The target is a DUF2750 domain-containing protein from Massilia.

Target sequence: MAIDTRQVQAVVMLPGPQRYEYFIKRVAETRTVWSLYRNGWALAKKEDGTMVFPLWPDSDFAKICADYEWTGYAPQAFSLDELVGELLPQLEQDGIVTGVFYTPGARDVMPSAALLLRDLDDELKSQRNP

Starting antibody Fv, numbered sequentially along each chain: VH: QVQLVQSGAEVKKPGASVKVSCKASGYTLTYQDVNWVRQAPRQGLEWMGMINFRFGETRYAQKFKDRVTMTRDTSTSTVYMELSSLRSEDTAVYYCARGLAGESSGLGFRYWGQGTLVTVSS VL: DIVMTQTPLSLSVTPGQPASISCRSSESLLDDNGNTLLYWYLHKPGQPPQLLIYLASDRASGVPDRFSGSGSGTDFTLKISRVEAEDVGVYYCMQTLQDPYTFGGGTKVEIK

Co-folded model of the target and the binder:
């Protein structure tokens, strides 16, 4: 399920709403989500102090951000089941939002963990019952 | 609710070992570093080390490196801290603590276990 | 090890009056990402420590706004704008910039 270099370049240039839609569909298809790890998971912070847990649809996209501003972090995968069943509920309880498909130039998609969970569930249901 | 529930108080003789457990309830520890902090009578807080639950990686304060072992059991959401070659100055309350999900650099320790008193006496 | 020095060792405060606690680190606590890795805890009798302030100035969820943290580099302050009875306990600063994580020696706050 690897994505080639031309696809990476094209998708990275999408506006935020389109990167969110891409993330939802890609993660539902591959059943894999990525973040960054180096002695702990990468986090960002909003101006109001809210912490952000970044997520990517493929390791190549996470690697681009690692090379840019999370130096020394490596892409780490976890399953969609793990994301929806464990991580997103825990992030919601902790008041941490998600950062969906950050790029070096854009950090504009930051849904609550609950909203992301609902959107992923809706996509999975639509795939089972079209 | 997140709870970290620790094993009960222990009385040990010098030279023995103690193994304290810390079990997460209502939560998985998969995305957490679990830290161990102790407080001896009439003294301050002292960090002993941590274990990353998902990968099992540990970091120990140099003071304890040769005597402490931290482990985890992923099937029960439990971490363990074992301290060997106990001395009277190891008498303390031992706490497990974790931060918010996914952080390692420390947004601080928001959730703490209730503490486990370990008394070392002859 | 980064040494954390708290002053005063104890504080006796009339209810409703302000309190100020100082913490000094032996090295700057600023990391490469521009975060200051300084934290404040309250340890009340019979309870585990509770986080009050993280990253020098951010209040943890559920902490009253009468608590505020400030400072940068090596000098940090926790202020309680109006001390209440439930604020009694020992306050600790902590750093996480380097292993081992280290705490200050504590400041006991009492009501007089």
């Amino acid at each position: 399920m690897a994505i080639d270099t031309r696809q990476v370049q094209a998708v990275v240039m999408l506006p935020g709403p389109q990167r969110y839609e891409y993330f939802i569909k890609r993660v539902a298809e591959t059943r894999t989500v990525w973040s960054l790890y180096r002695n702990g998971w990468a986090l960002a912070k909003k101006e109001d102090g809210t912490m952000v847990f970044p997520l990517w649809p493929d390791s190549d996209f996470a690697k681009i951000c690692a090379d840019y501003e999370w130096t020394g972090y490596a892409p780490q995968a976890f399953s969609l089941d793990e994301l929806v069943g464990e991580l997103l509920p825990q992030l919601e309880q902790d008041g941490i939002v998600t950062g969906v498909f950050y790029t070096p130039g854009a950090r504009d998609v930051m849904p609550s963990a609950a909203l992301l969970l609902r959107d992923l569930d809706d996509e999975l249901k639509s795939q089972r019952n079209p | 609710q997140v709870q970290l529930v620790q094993s009960g108080a222990e009385v040990k003789k010098p030279g023995a070992s103690v193994k304290v457990s810390c079990k997460a309830s209502g939560y998985t520890l998969t995305y957490q570093d679990v830290n161990w902090v102790r407080q001896a009578p009439r003294q301050g807080l002292e960090w002993m080390g941590m274990i990353n639950f998902r990968f099992g990686e540990t970091r120990y304060a140099q003071k304890f490196k040769d005597r402490v072992t931290m482990t985890r059991d992923t099937s029960t959401s439990t971490v363990y801290m074992e301290l060997s070659s106990l001395r009277s100055e190891d008498t303390a309350v031992y706490y497990c603590a974790r931060g918010l999900a996914g952080e390692s650099s420390g947004l601080g320790f928001r959730y703490w276990g209730q503490g486990t008193l370990v008394t070392v006496s002859s | 090890d980064i040494v954390m020095t708290q002053t005063p060792l104890s504080l006796s405060v009339t209810p409703g009056q302000p309190a100020s606690i100082s913490c000094r680190s032996s090295e700057s606590l600023l990391d490469d990402n521009g975060n200051t890795l300084l934290y404040w805890y309250l340890h009340k009798p019979g309870q585990p420590p509770q986080l009050l302030i993280y990253l020098a100035s951010d209040r943890a969820s559920g902490v009253p706004d009468r608590f505020s943290g400030s400072g940068s580099g090596t000098d940090f302050t926790l202020k309680i704008s109006r001390v209440e009875a439930e604020d009694v306990g020992v306050y600790y600063c902590m750093q996480t910039l380097q292993d081992p994580y280290t705490f200050g020696g504590g400041t006991k706050v009492e009501i007089k």

Every structure and change in binding described here is a prediction, not a measurement.

## Mutant 1: L:L55D

L:Leu55 (H: and L: mark the antibody's heavy and light chains; target residues have no prefix) rests against Lys45. Relative to the parent, meaning the best design so far, L:L55D makes the predicted interaction neither stronger nor weaker.

The aspartate forms a salt bridge with Lys45, but H:Gly102 loses its backbone hydrogen bond to Trp41, so gain and loss may cancel. The parent stays.

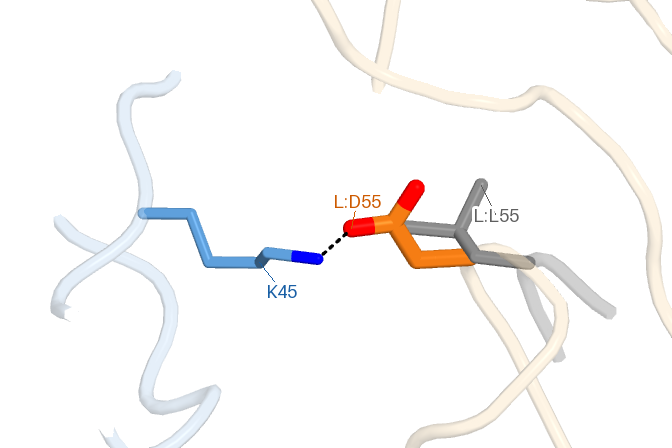
L:L55D beside Lys45, with the old side chain gray, the new one orange and the target blue. Each close-up shows one of several predicted models, with close polar atoms joined by dashes; the text goes by what most predictions agree on, which may be fewer bonds.

## Mutant 2: H:E103L

H:Glu103, in CDR-H3, lies against Leu43. In terms of predicted binding, H:E103L leaves the antibody on par with the parent.

Leucine touches the same residue, suggesting that a greasier side chain adds little to this contact. It is not kept.

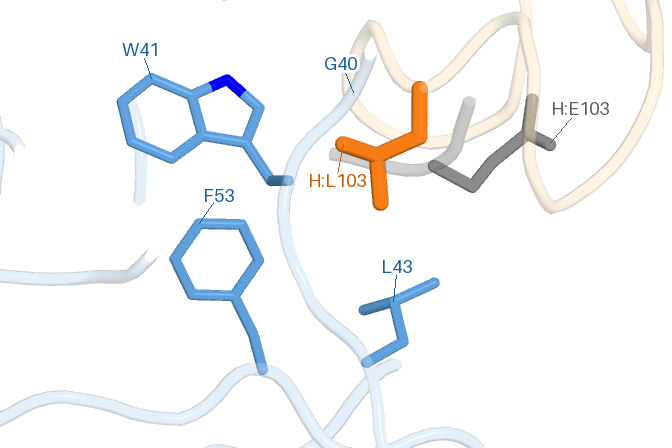
H:E103L with Gly40, Trp41, Leu43 and Phe53.

## Mutant 3: H:G102A

H:Gly102 makes a backbone-to-backbone hydrogen bond with Trp41. Given H:G102A, the mutant is expected to equal the parent in binding.

Alanine preserves the bond and reaches Leu43, but a methyl group is probably too small an addition to matter. Glycine stays.

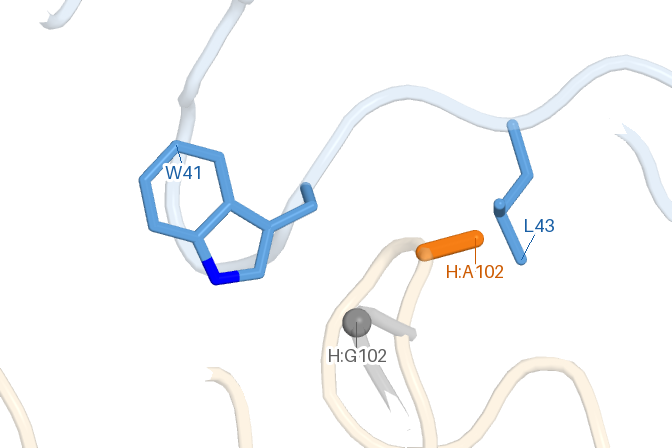
H:G102A near Trp41 and Leu43, with the parent laid onto the new pose.

## Mutant 4: H:T30M

H:Thr30, in CDR-H1, only grazes the helical residues Glu82 and Glu86. Computationally, the antibody carrying H:T30M binds comparably to the parent.

Methionine merely brushes Glu86, apparently finding no hydrophobic pocket on this acidic surface, while H:Arg54 loses touch with Trp41 and Ala77. The mutation is dropped.

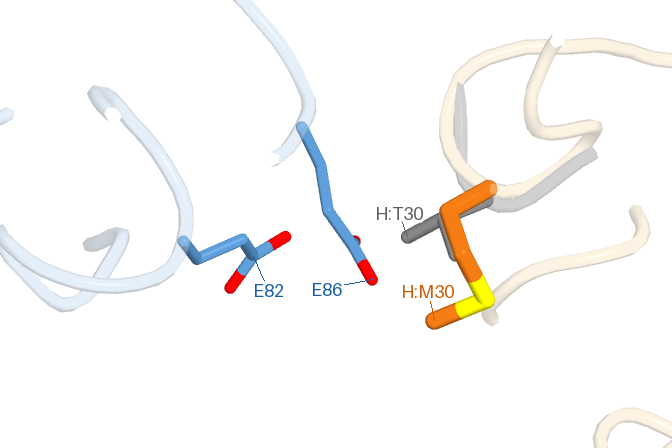
H:T30M next to Glu82 and Glu86.

## Mutant 5: H:Y27V/H:L107F/H:R110Y/L:Y54W

H:Tyr27 leans on Gln90 and Gln93, and H:Leu107 on Leu43 and Met51. H:Arg110 skims Asp94, as the framework residue L:Tyr54 does Gly49. With all four mutations in place, predicted binding stays level.

H:Phe107 extends to Ile96 and L:Trp54 meets Met51, but H:Val27 hardly reaches the glutamines and H:Tyr110 has no lasting contact. Better hydrophobic coverage may be offset by a looser hold on the helix. None is carried forward.

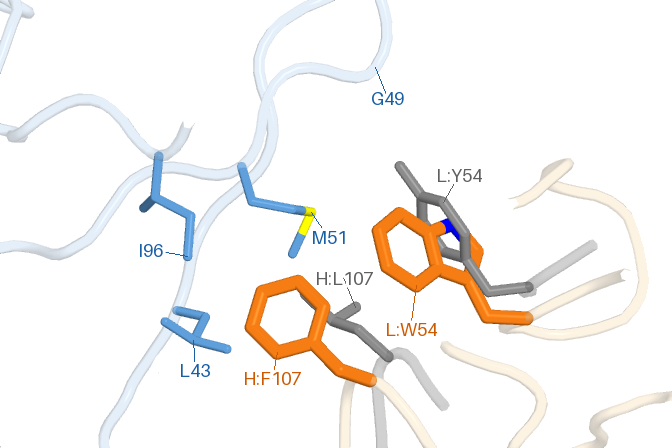
H:L107F and L:Y54W among Leu43, Gly49, Met51 and Ile96.

## Mutant 6: H:E103S/L:N35F

H:Glu103 contacts Leu43, while L:Asn35, in CDR-L1, has no stable partner on the target. The H:E103S/L:N35F mutant is predicted to be a better binder than the parent.

L:Phe35 settles against Ala44, Lys45 and Met51, whereas H:Ser103 just brushes Gly40 and Trp41. An aromatic ring covering nonpolar surface is a plausible source of the gain, though neither mutation is tested alone. This becomes the parent.

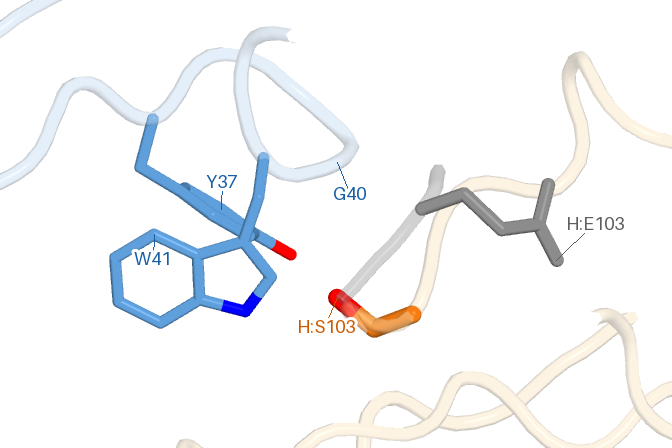
H:E103S near Tyr37, Gly40 and Trp41, with the previous parent laid onto the new pose.

## Mutant 7: H:N52F

H:Asn52, in CDR-H2, hydrogen-bonds to Tyr37. Relative to the parent, H:N52F leaves the modelled interaction about as strong as before.

The ring lies against the loop residues Asn39 and Gly40, and H:Glu57 takes over the bond to Tyr37, which may explain why the swap is tolerated. Asparagine stays.

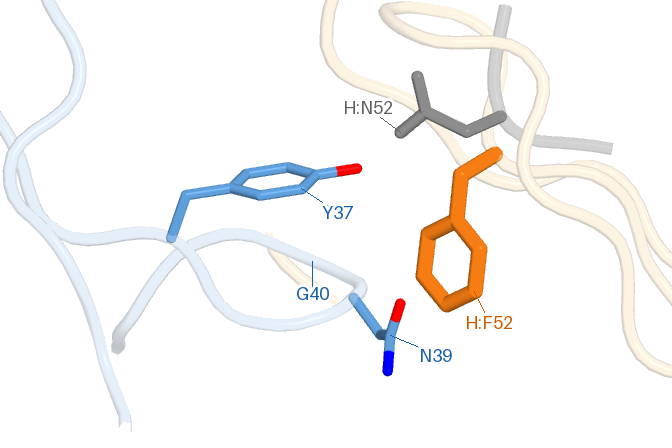
H:N52F with Tyr37, Asn39 and Gly40.

## Mutant 8: H:Y27L/H:G102L/H:S103V/L:D58E

H:Tyr27 sits against Gln90 and Gln93, and L:Asp58 forms a salt bridge with Lys45. H:Gly102 and H:Ser103 make only glancing contacts around Trp41. In terms of predicted binding, these four mutations make the antibody inferior to the parent.

H:Leu102 nestles against Trp41, Leu43 and Phe53, and H:Val103 bonds to Trp41 through its backbone. However, H:Leu27 leaves the target, and hydrogen bonds to Gln90 and salt bridges to Lys45 and Asp94 disappear. Those losses probably outweigh the new packing, and the set is dropped.

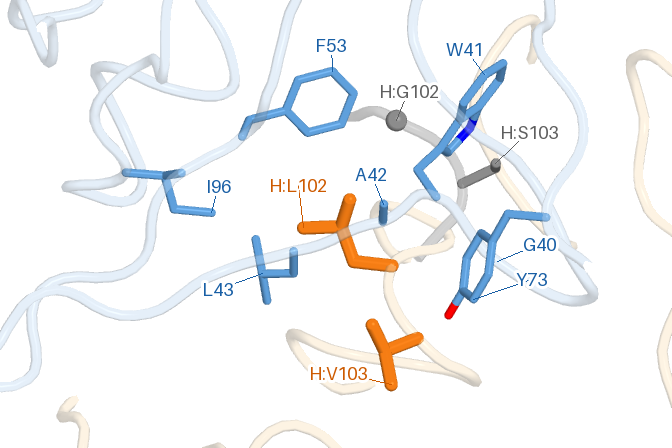
H:G102L/H:S103V around Trp41, Leu43 and Phe53, with the parent laid onto the new pose.

## Mutant 9: H:S103D

H:Ser103 lightly touches Gly40 and Trp41. Given H:S103D, the mutant is expected to fall short of the parent in binding.

Aspartate sits against Leu43. Holding a short, charged side chain beside a nonpolar one may cost it favorable contact with water. Charge alone is an incomplete explanation, since glutamate and leucine fare alike here in mutant 2. The parent stays.

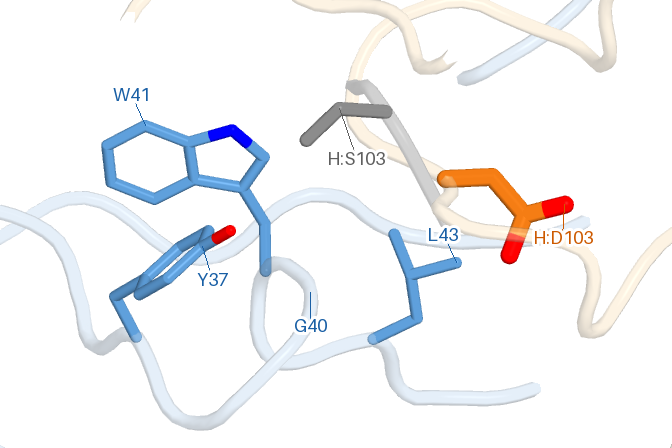
H:S103D with Tyr37, Gly40, Trp41 and Leu43.

## Mutant 10: H:F55V/H:A101H

H:Phe55, in CDR-H2, covers Tyr37, Trp41 and Gln76, and the backbone of H:Ala101 hydrogen-bonds to Asp94. Computationally, the antibody carrying H:F55V/H:A101H binds less favorably than the parent.

H:His101 reaches Trp41, Leu43 and Phe53, but H:Val55 falls out of contact and CDR-H1 loses hydrogen bonds to Gln90. The missing aromatic ring may matter, though the two effects cannot be separated. Neither mutation is kept.

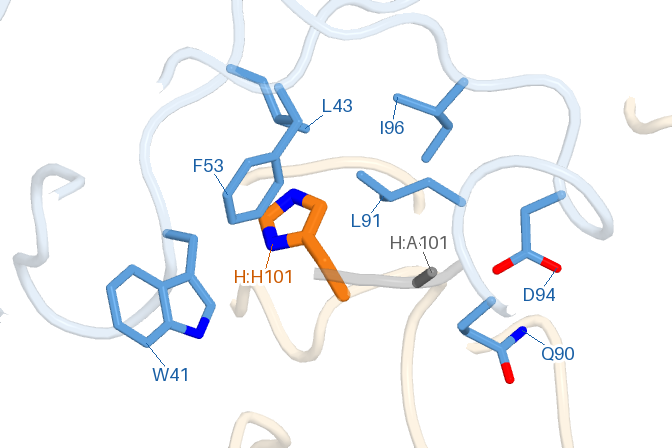
H:A101H among Trp41, Leu43, Phe53 and Asp94.

## Mutant 11: H:S103K

The parent still has H:Ser103 at the edge of Gly40 and Trp41. With H:S103K in place, predicted binding rises.

The lysine's own contacts do not explain this, because it lies near Arg38, another positive charge. The benefit may be indirect: H:Thr30 now meets Phe78 and Glu86 and bonds to Gln90 through its backbone. This mutant becomes the parent.

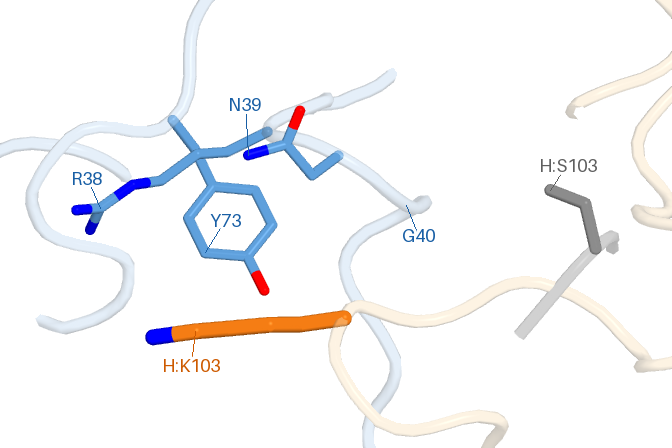
H:S103K near Arg38, Asn39, Gly40 and Tyr73, with the previous parent laid onto the new pose.

## Mutant 12: H:Y31D/H:F55R

H:Tyr31 is now surrounded by Trp41, Phe53, Leu87, Leu91 and Ile96 and hydrogen-bonds to Asp94, while H:Phe55 rests on Tyr37 and Trp41. The H:Y31D/H:F55R mutant is predicted to be a far worse binder than the parent.

The antibody shifts on the target, leaving H:Asp31 hydrogen-bonded to Gln76 and H:Arg55 just grazing it. Charged side chains are likely poor substitutes for rings on this hydrophobic patch. Both are discarded.

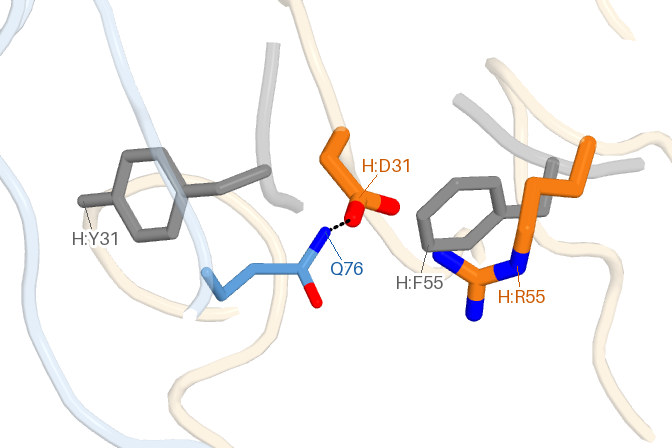
H:Y31D/H:F55R near Gln76, with the parent laid onto the new pose.

## Mutant 13: H:Y31F/H:K103S

H:Tyr31 occupies the same hydrophobic patch, and H:Lys103 sits near Arg38. Relative to the parent, H:Y31F/H:K103S makes the computed interaction neither stronger nor weaker.

H:Phe31 gives up the Asp94 bond but contacts Trp41, Phe78, Glu82 and Leu87. H:Ser103 touches Leu43, and H:Tyr111 now bonds to Asp94. The retained ring and rearranged contacts may make up for what is lost. The parent is unchanged.

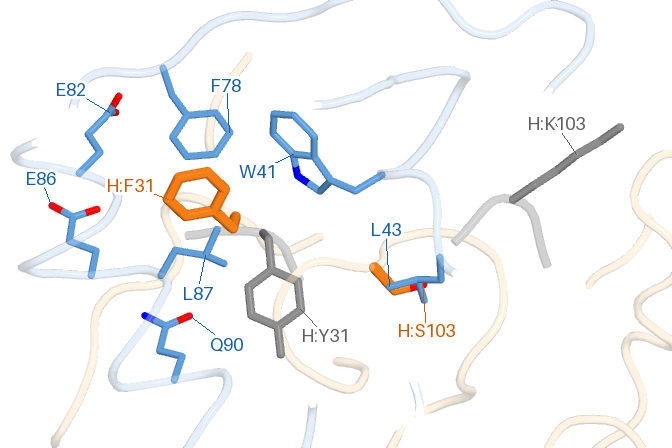
H:Y31F/H:K103S with Trp41, Leu43, Phe78, Glu82 and Leu87.

## Mutant 14: H:R54S/H:R98H/H:G106E/L:D58W

H:Arg54, H:Arg98 and L:Asp58 form salt bridges with Glu82, Asp94 and Lys45, respectively. H:Arg54 also holds Phe78 and the Ala77 backbone, and H:Gly106 skims Leu43. In terms of predicted binding, the four mutations make the antibody far inferior to the parent.

The mutant cannot be placed reliably on the target, so its contacts are unknown. Removing several complementary charges at once is a plausible cause. The set is dropped.

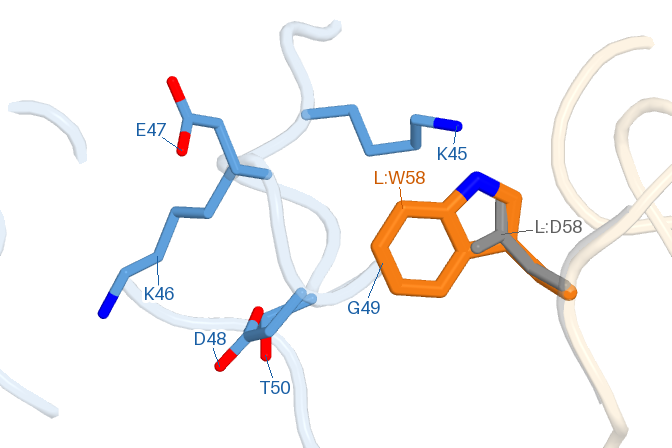
L:D58W beside the stretch from Lys45 to Thr50, with the mutant laid onto the parent's pose.

## Mutant 15: H:Y31F/H:K103S/H:S105N/H:G106K

H:Tyr31 lies in the Trp41 patch and H:Lys103 near Arg38. Further along CDR-H3, H:Ser105 has no lasting contact and H:Gly106 scarcely reaches Leu43. Given these four mutations, the mutant is expected to surpass the parent in binding.

H:Phe31 sits much as in mutant 13. H:Ser103 and H:Asn105 hydrogen-bond to the backbones of Trp41 and Asn39, respectively, and H:Lys106 lies along Leu43. Since H:Y31F/H:K103S alone is neutral, the gain in this background appears to come from adding H:S105N/H:G106K, perhaps by fastening the loop more closely to the target. All four are carried forward.

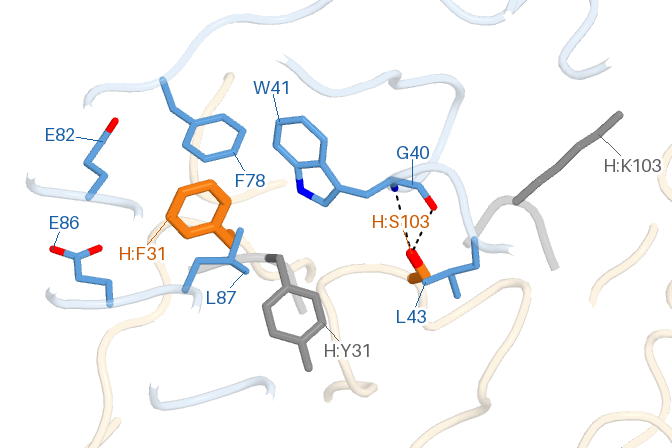
H:Y31F/H:K103S with Gly40, Trp41, Leu43, Phe78 and Leu87.

## Mutant 16: H:Y27F/H:F31R/H:L100F/L:D58R

H:Tyr27 touches Gln90, H:Phe31 sits among Trp41, Phe78, Glu82 and Leu87, and H:Leu100 meets Asp94 and Ile96. L:Asp58 pairs with Lys45. Computationally, the antibody carrying these four mutations binds far less favorably than the parent.

The pose moves, with H:Phe27 on Glu86 and H:Phe100 extending to Gln90 and Leu91. H:Arg31 forms salt bridges with Glu82 and Glu86 but leaves Leu87, and L:Arg58 trades Lys45 for Gly49 and Met51. The new ion pairs apparently cannot replace the ring, the Lys45 bridge and lost hydrogen bonds to Gln90. The parent stays.

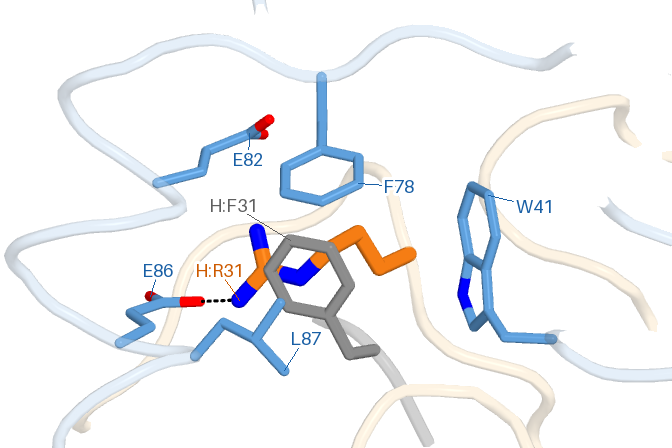
H:F31R among Trp41, Phe78, Glu82, Glu86 and Leu87.

## Mutant 17: H:N52I/H:R54L/H:F55D/H:A101N

H:Asn52 bonds to Tyr37, and H:Arg54 engages Trp41, Ala77, Phe78 and Glu82. H:Phe55 rests on Tyr37 and Gln76, and H:Ala101 on Phe53. With all four mutations in place, predicted binding falls.

H:Ile52 still touches Tyr37 and H:Leu54 meets Trp41 and Gln76, but their polar bonds are gone, and H:Asp55 loses contact. H:Asn101 reaches Gln90 and Leu91 and bonds to Asp94, which seems too little to compensate for the losses in CDR-H2. The set is not kept.

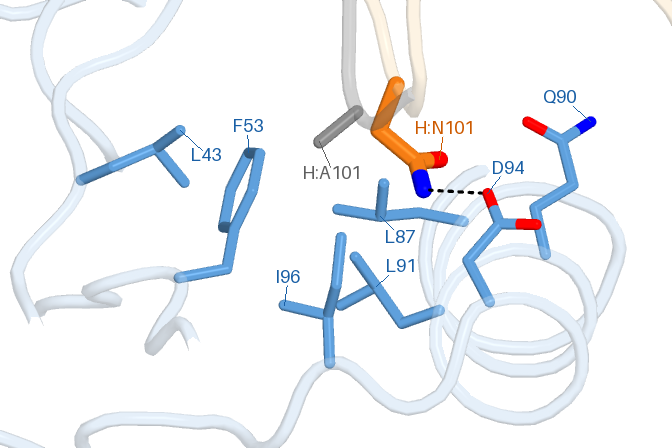
H:A101N near Phe53, Gln90, Leu91 and Asp94.

## What this target wants

The best design is mutant 15, predicted to bind far better than the start and modelled with a confident interface. Its net changes are H:Y31F/H:E103S/H:S105N/H:G106K/L:N35F.

Final sequence: VH: QVQLVQSGAEVKKPGASVKVSCKASGYTLTFQDVNWVRQAPRQGLEWMGMINFRFGETRYAQKFKDRVTMTRDTSTSTVYMELSSLRSEDTAVYYCARGLAGSSNKLGFRYWGQGTLVTVSS VL: DIVMTQTPLSLSVTPGQPASISCRSSESLLDDNGFTLLYWYLHKPGQPPQLLIYLASDRASGVPDRFSGSGSGTDFTLKISRVEAEDVGVYYCMQTLQDPYTFGGGTKVEIK

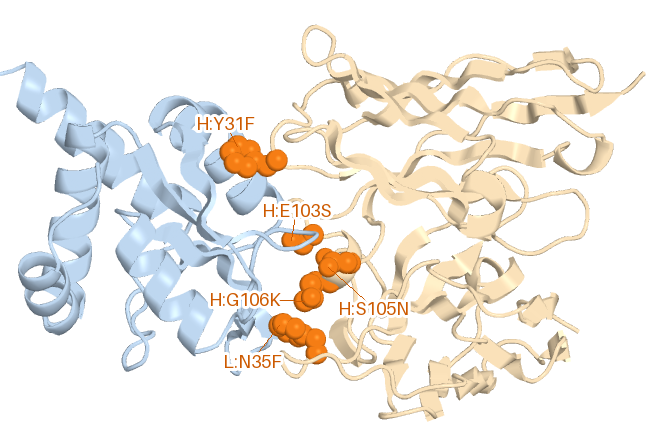
The final complex, with the target pale blue, the antibody pale orange and side chains that differ from the start as orange spheres.

The predictions favor aromatic rings on the target's hydrophobic surfaces: phenylalanine or tyrosine at H:31 against Trp41 and Leu87, H:Phe55 against Tyr37, and L:Phe35 against Lys45 and Met51. H:Leu100 and H:Leu107 extend that coverage to Ile96 and Leu43.

Around these, they favor complementary charges, with H:Arg54 facing Glu82 and L:Asp58 facing Lys45, and hydrogen bonds from H:Thr28 and H:Gln32 to Gln90. In CDR-H3, the preferred combination has small polar side chains at H:103 and H:105 bonding to the target's backbone, and the long H:Lys106 beside Leu43. Lysine also does well at H:103, for less obvious reasons.

The predictions argue against aspartate at H:103, charges in place of the rings at H:31 and H:55, and giving up salt bridges or the Gln90 bonds for extra bulk. Only the first of these warnings rests on a single mutation, so the others are best read as patterns across combined changes.